User: The target is a DUF2922 domain-containing protein from Dialister.

Target sequence: MAKKLQLVFKTAANTTSTVSIENAKEDLTLDEAKTAAAKILPVLTTKSGVEVISFEKAVLTTTTQEVLE

Starting nanobody, numbered sequentially along the chain: QVQLAETGGGLVQPGGARTLSCAASESVSSMRLIGWYRQAPGKPRELVAEILHDGSLRYGDSLKGRFTISRDNAANTVNLQMNNLAPEDTALYYCNALARDGDDYELYWGQGTQVTVSS

In silico complex, binder last:
């Protein structure tokens, strides 16, 4: 199963900026997601130049497909 | 969509050297960060080296200056020179890159290249 991790951050303009990560591991924990977010946060600036100020949440999405037989 | 392809892995004797290369399908100079992680069996994935958008470099603490990361804009690769390799450097080495997409970002990983250090 393919898993996609989205790290959602709050900006100084009270909007969100999302970092998407394909092929996240199956047993990803919240602590691992928080650690990744903390490492990424300092390098984030939106295209409009708005500062990204804090990590809000992690969203893990699982996509499955089945061939009907 | 950014594709990352690692090359350069293999078997190395202790004390040896090896250069890993990460080829990207888009400009490596446009990435917010690009670099290398590694994962040894039974251990969490850890930072080896990365180049940030402002050109600064970050290295993992356990590497003690033995590894050097560089960017080759003409070849569009990011290279990891590894020296004085030891058995504890045995791991699957991954390239990763953070690309900006408007006000959002995508973090890409390669499939990894195995480096095995054994006597």
């Amino acid at each position: 199963m393919a898993k996609k991790l989205q790290l959602v951050f709050k900006t100084a303009a009270n909007t969100t900026s999302t970092v998407s990560i394909e092929n996240a591991k199956e047993d990803l924990t919240l602590d691992e997601a928080k650690t990744a977010a903390a490492k990424i946060l300092p390098v984030l600036t939106t295209k409009s130049g708005v500062e990204v100020i804090s990590f809000e949440k992690a969203v893990l999405t699982t996509t499955t497909q089945e061939v009907l037989e | 969509q950014v594709q990352l392809a690692e090359t350069g892995g293999g078997l190395v004797q202790p004390g040896g050297a090896r250069t890993l290369s990460c080829a990207a399908s888009e400009s490596v100079s446009s990435m917010r960060l690009i670099g290398w992680y590694r994962q040894a069996p039974g251990k969490p994935r850890e930072l080896v080296a990365e180049i940030l958008h402002d050109g600064s470099l970050r290295y993992g603490d356990s590497l003690k200056g033995r590894f050097t990361i560089s960017r080759d804009n003409a070849a569009n690769t990011v290279n990891l020179q590894m020296n004085n390799l030891a058995p504890e450097d045995t791991a699957l080495y991954y390239c990763n890159a953070l690309a900006r997409d408007g006000d959002d970002y995508e973090l890409y990983w390669g499939q990894g290249t195995q480096v095995t250090v054994s006597s």

Expert: All structures here are models, and the effects on binding are computed estimates that no experiment has tested.

User: What happens with Arg32Lys in the nanobody's CDR1 and Asp104Glu in its CDR3?

Expert: The pair is predicted to destabilize the complex greatly. In the parent, meaning the best design so far, Arg32 hydrogen-bonds to the backbone of target Val43, and Asp104 to that of target Thr18. Both mutations keep the charge but alter the reach. The variant cannot be placed reliably on the target, and neither mutation can be blamed individually.

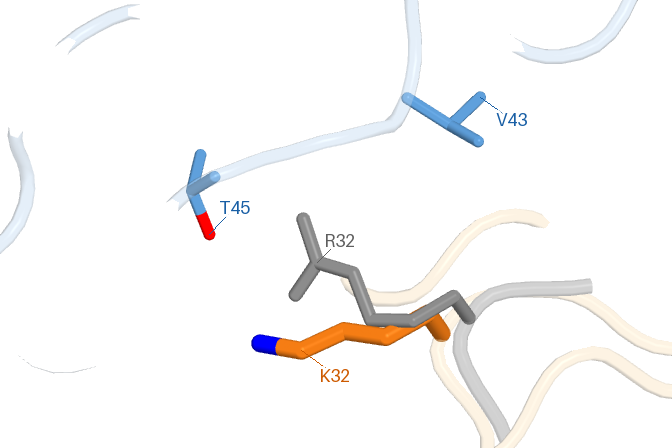
Arg32Lys near target Val43 and Thr45, with the old side chain in gray, the new one in orange and target residues in blue. The close-ups each come from a single predicted structure, whose polar contacts are dashed; the description keeps to bonds found in a majority of the models.

User: What about Asp104Leu alone?

Expert: It is predicted to destabilize the complex severely. Asp104 rests against target Thr18 as well as bonding to its backbone, and a leucine side chain cannot hydrogen-bond. Losing that polar contact is a plausible cause, though the variant's binding geometry is too uncertain to confirm it.

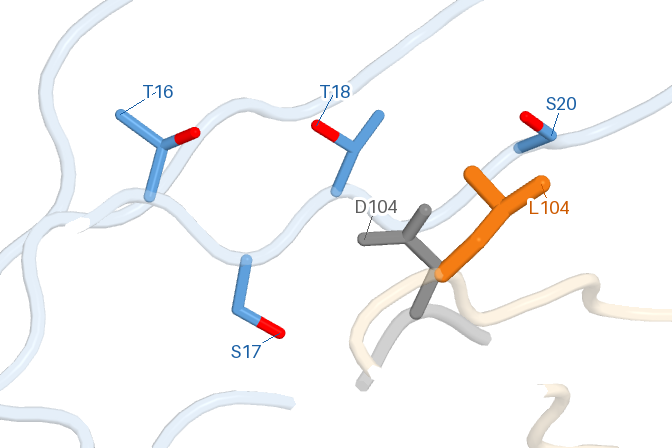
Asp104Leu beside target Thr16, Ser17, Thr18 and Ser20.

User: And Arg32Ser?

Expert: Predicted stability is essentially unchanged, so the parent stays. Serine gives up the hydrogen bond to target Val43 and finds no lasting contact of its own, which suggests that this bond is dispensable here.

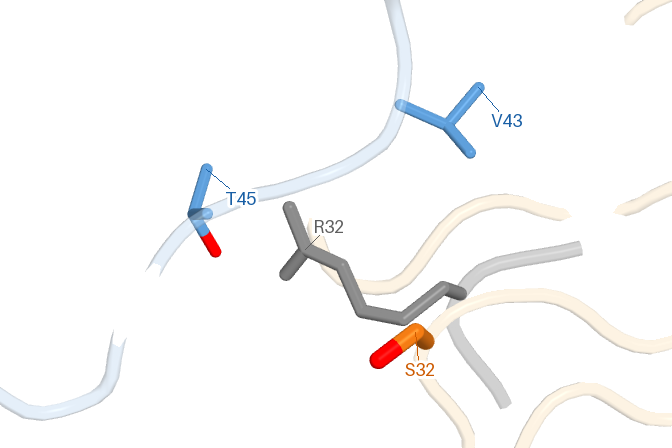
Arg32Ser with target Val43 and Thr45.

User: How do Leu33His in CDR1 and Leu98Ile in CDR3 fare together?

Expert: They are predicted to destabilize the complex. The parent's Leu33 grazes target Val43, while Leu98 lies at the edge of a hydrophobic patch formed by target Val19, Ile40, Val43 and Leu44. A polar histidine or a beta-branched isoleucine may suit that surface less well, but the variant gives no dependable arrangement to inspect.

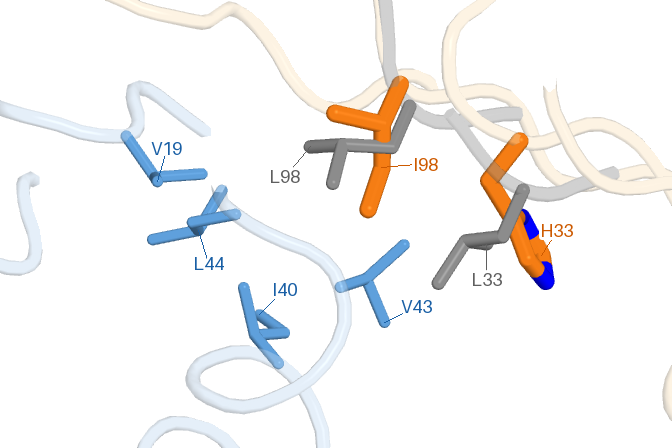
Leu33His and Leu98Ile near target Val19, Ile40, Val43 and Leu44.

User: What do Leu98Phe and Gly102Leu, both in CDR3, do?

Expert: This variant is predicted to destabilize the complex sharply, and its placement is unresolved. Phenylalanine adds bulk beside the target's hydrophobic patch, while leucine replaces a flexible glycine that only brushes target Lys47. Either could disturb the loop.

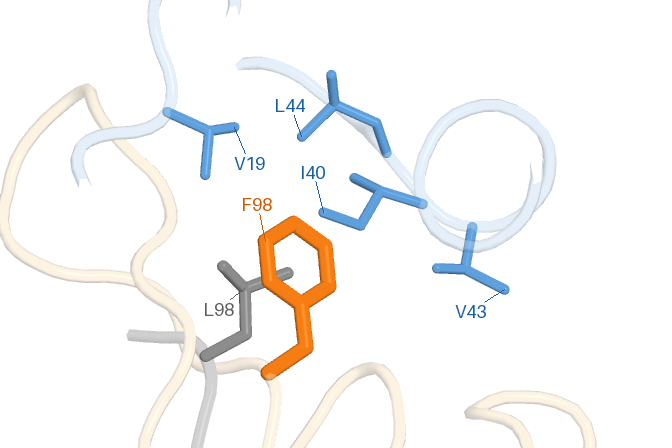
Leu98Phe, one of the paired mutations, with target Val19, Ile40, Val43 and Leu44.

User: And Leu98Phe by itself?

Expert: Alone, it is also predicted to destabilize the complex greatly, so the damage does not require Gly102Leu. Leu98's light contacts hardly explain so large a loss, and the new ones cannot be assigned. The rigid ring may simply not fit the space available.

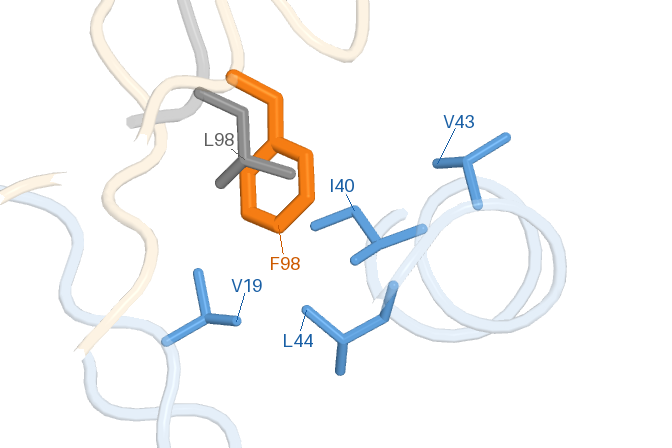
Leu98Phe facing target Val19, Ile40, Val43 and Leu44.

User: What about Leu98Pro with Asp104Pro?

Expert: The prolines are predicted to destabilize the complex heavily, leaving no well-defined binding mode. They remove the leucine near the target's hydrophobic patch and the side chain that bonds to target Thr18. Proline also restricts the backbone and lacks an amide hydrogen, so either mutation might distort CDR3.

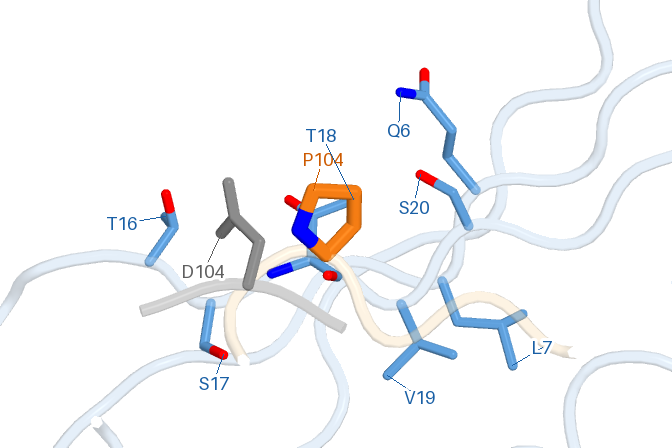
Asp104Pro, with the variant overlaid on the parent's pose, near target Gln6, Leu7 and Thr16 through Ser20.

User: How does the CDR3 pair Tyr105Asp and Leu107Lys do?

Expert: It is predicted to destabilize the complex by a wide margin. In the parent, Tyr105 pairs backbone to backbone with target Thr18 and Ser20, and Leu107 with Ser20, like a neighboring beta strand. Tyr105's ring covers target Val19 and Leu44, and Leu107 meets target Ile21. Placing charges against these nonpolar residues is probably costly, although the variant's own contacts are uncertain.

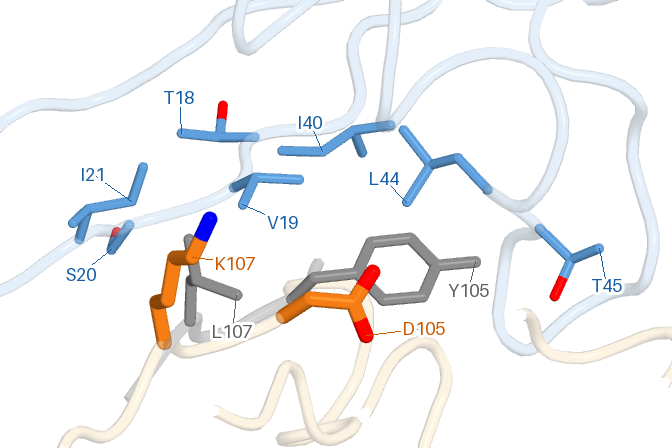
Tyr105Asp and Leu107Lys along target Thr18 through Ile21, with Ile40, Leu44 and Thr45.

User: And Tyr105Gly?

Expert: Glycine is predicted to destabilize the complex, and no reliable docking arrangement emerges. It removes the ring lying against target Val19 and Leu44, along with the hydrogen bond to the backbone of target Thr45. Backbone pairing remains chemically possible, but this parent seems to need the side chain's support too.

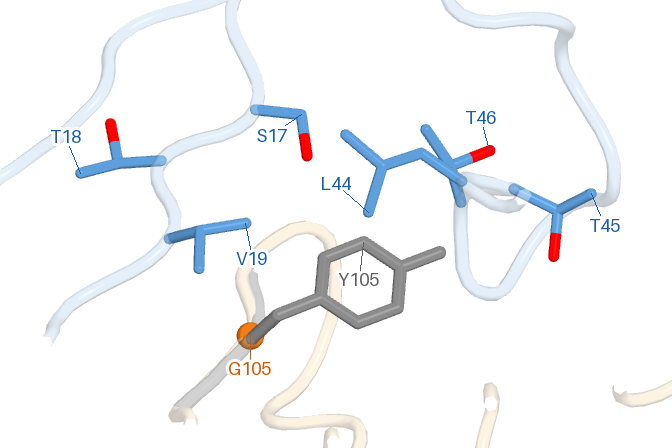
Tyr105Gly among target Ser17 through Val19 and Leu44 through Thr46.

User: What comes of Leu33Trp with Tyr105Phe?

Expert: Together they are predicted to stabilize the complex greatly, and this variant becomes the parent. Where Leu33 only skimmed target Val43, Trp33 sits against both Ile40 and Val43 of the target helix. Phe105 keeps the strand pairing and the contacts with target Val19 and Leu44, and now leans on Thr45 instead of hydrogen-bonding to it.

Elsewhere, binder Asp103 trades its bond to the backbone of target Lys47 for one to Ser48, and binder Leu52 leaves target Val43. Fuller hydrophobic coverage is a likely reason for the gain, but neither mutation is isolated.

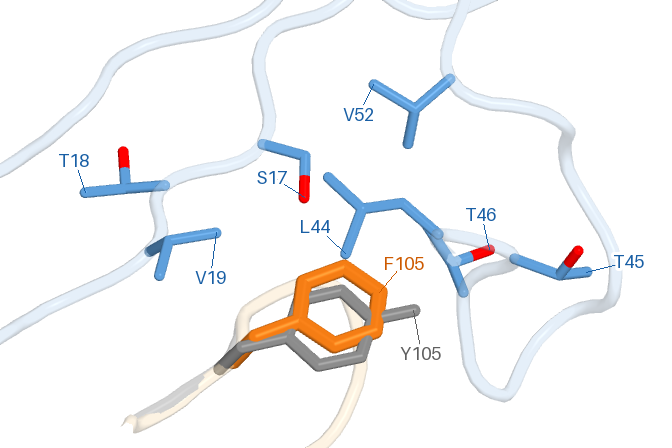
Tyr105Phe with target Ser17 through Val19, Leu44 through Thr46, and Val52.

User: What does Asp104Asn do to this parent?

Expert: The complex is predicted to be about as stable as before, and Asp104 is retained. Asparagine keeps the hydrogen bond to the backbone of target Thr18, though it no longer nestles against that residue. Set beside the leucine result, this suggests that a small hydrogen-bonding group matters more than negative charge.

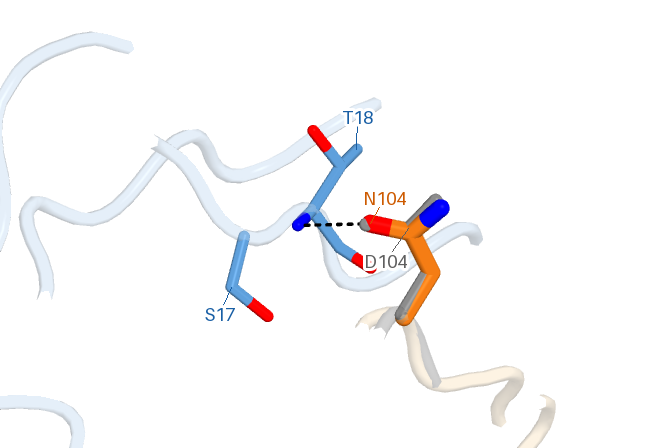
Asp104Asn next to target Ser17 and Thr18.

User: How about Arg100Phe in CDR3?

Expert: That mutation is predicted to stabilize the complex and is carried forward. In the parent, Arg100 hydrogen-bonds to the backbones of target Thr45 and Thr46 and lies against Thr46 and Lys47. Phenylalanine keeps only the packing. Binder Glu106 gains contact with target Ser20, while binder Gly102, Asp103 and Phe105 lose their links to target Lys47, Ser48 and Thr45, respectively.

These contacts do not readily explain a gain. One possibility is that removing a positive charge beside target Lys47 helps.

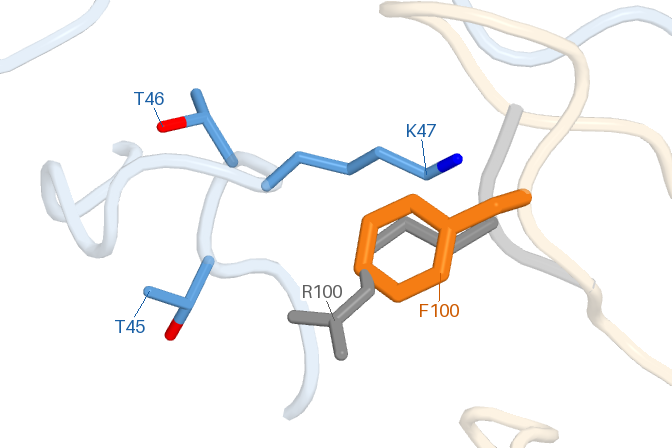
Arg100Phe beside target Thr45, Thr46 and Lys47.

User: And Glu106Gln, also in CDR3?

Expert: No appreciable change in stability is predicted, so the parent keeps Glu106. Glutamine removes a negative charge near target Glu22, stays against target Ser20 and adds a hydrogen bond to its backbone. The apparent improvements may count for little if water already screens the charges and competes for the bond.

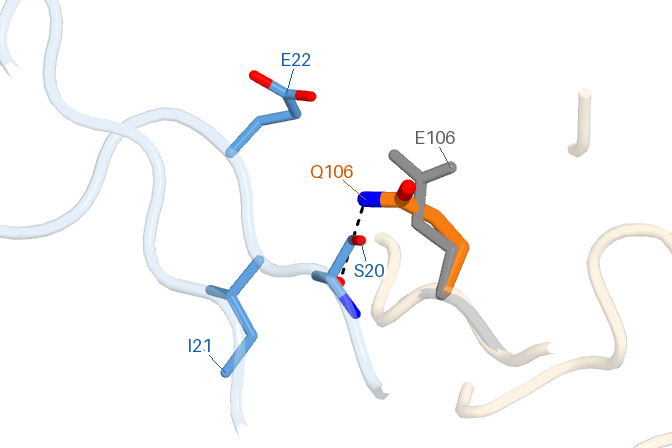
Glu106Gln alongside target Ser20, Ile21 and Glu22.

User: What is the effect of Arg32Leu?

Expert: Leucine here is predicted to destabilize the complex strongly. It cannot make arginine's hydrogen bond to the backbone of target Val43, and the nanobody's position becomes uncertain. Serine lost that bond harmlessly in an earlier parent, so the cause may be leucine's branched, nonpolar shape or a greater reliance on Arg32 in this parent.

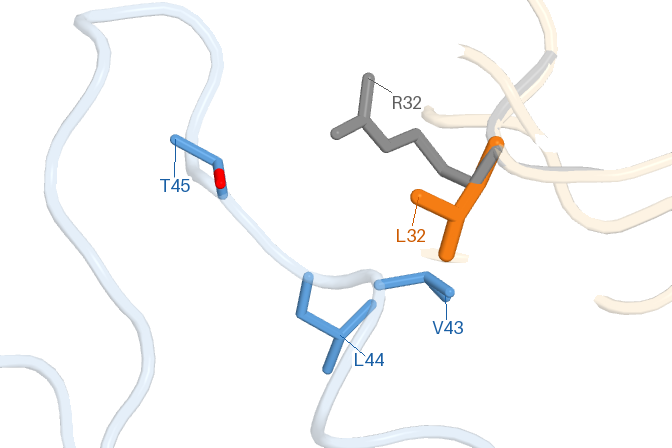
Arg32Leu, with the variant superimposed on the parent's pose, near target Val43, Leu44 and Thr45.

User: What happens with Phe100Gln and Phe105Gly together?

Expert: The combination is predicted to stabilize the complex, making it the new parent. Phe100 lay against target Thr46 and Lys47, whereas Gln100 settles against Leu44 and Thr45 and hydrogen-bonds to the Thr45 backbone. Gly105 loses the ring's contacts with target Val19 and Leu44 but still pairs with Thr18 and Ser20. Binder Arg32 and Leu98 gain packing with target Thr45 and Ile40, respectively, while binder Asp104 loses its packing against target Thr18.

Glycine at 105 was unfavorable in the starting design, so context appears to matter. Gln100 may take over at target Leu44 while Trp33 holds the helix, though the two mutations' contributions cannot be separated.

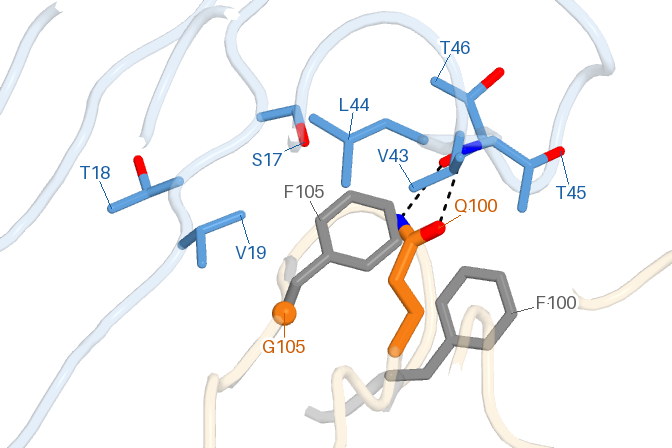
Phe100Gln and Phe105Gly with target Ser17 through Val19 and Val43 through Thr46.

User: How does Arg32Leu fare with Glu106Gln?

Expert: This pair is predicted to destabilize the complex, so neither mutation is kept. Leu32 touches target Leu44 but gives up arginine's bond to Val43 and its packing with Val43 and Thr45. Gln106 only brushes target Val19 and Ser20. Binder Gln100 gains a hydrogen bond to target Thr45, and binder Arg58 no longer sits near the like-charged target Lys39. However, binder Glu50 loses its salt bridge to that lysine, and binder His53 leaves target Val43. The earlier single mutations point to Arg32Leu as the likelier cause, albeit in a different parent.

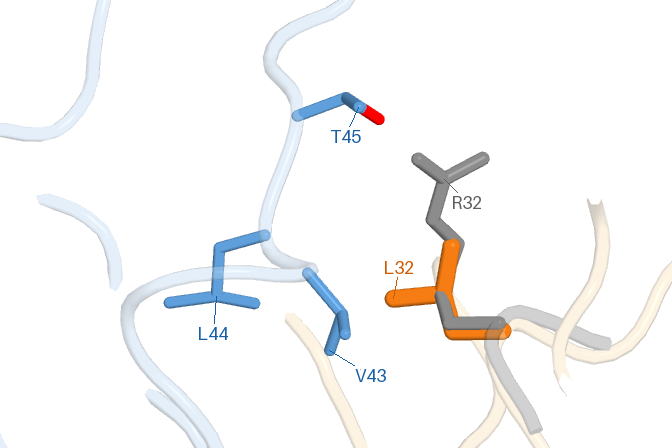
Arg32Leu beside target Val43, Leu44 and Thr45.

User: Which design is best overall?

Expert: It carries Leu33Trp, Arg100Gln and Tyr105Gly relative to the start. Together these are predicted to stabilize the complex greatly, and the interface is modeled with confidence.

Final sequence: QVQLAETGGGLVQPGGARTLSCAASESVSSMRWIGWYRQAPGKPRELVAEILHDGSLRYGDSLKGRFTISRDNAANTVNLQMNNLAPEDTALYYCNALAQDGDDGELYWGQGTQVTVSS

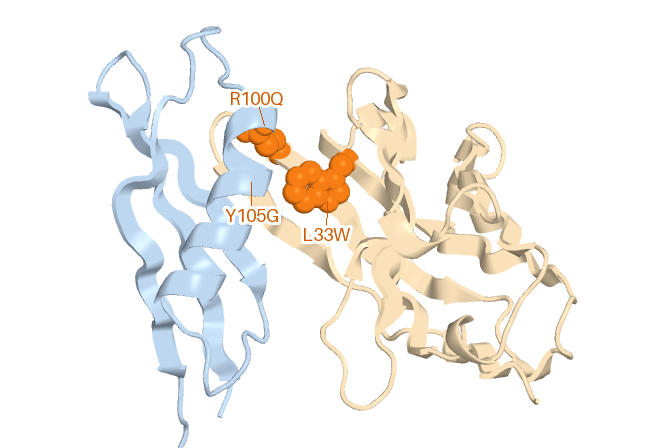
The whole final complex, with the target in pale blue, the binder in pale orange and side chains that differ from the start as orange spheres.

User: What does this target want from a binder?

Expert: The predictions favor a CDR3 that runs along the target strand from Ser17 to Ile21, using the backbones of binder residues 103, 105 and 107, with Leu107 covering target Ile21. Binder position 104 suits a small polar side chain, aspartate or asparagine, that bonds to target Thr18.

They also favor hydrophobic cover for target Ile40 and Val43, supplied by binder Trp33 and Leu98. Around that patch, binder Arg32 and His53 meet target Val43, while framework Tyr37 and CDR2 Glu50 make polar contacts with target Lys39. An uncharged residue at binder position 100 appears to suit the target loop from Leu44 to Lys47. Position 105 accommodates an aromatic ring, with glycine favored only in the design that also has Trp33 and Gln100.

The models argue against leucine at binder positions 32 or 104 and phenylalanine at 98. Prolines at 98 and 104, and charges at 105 and 107, also look unfavorable, though that evidence comes only from paired mutations.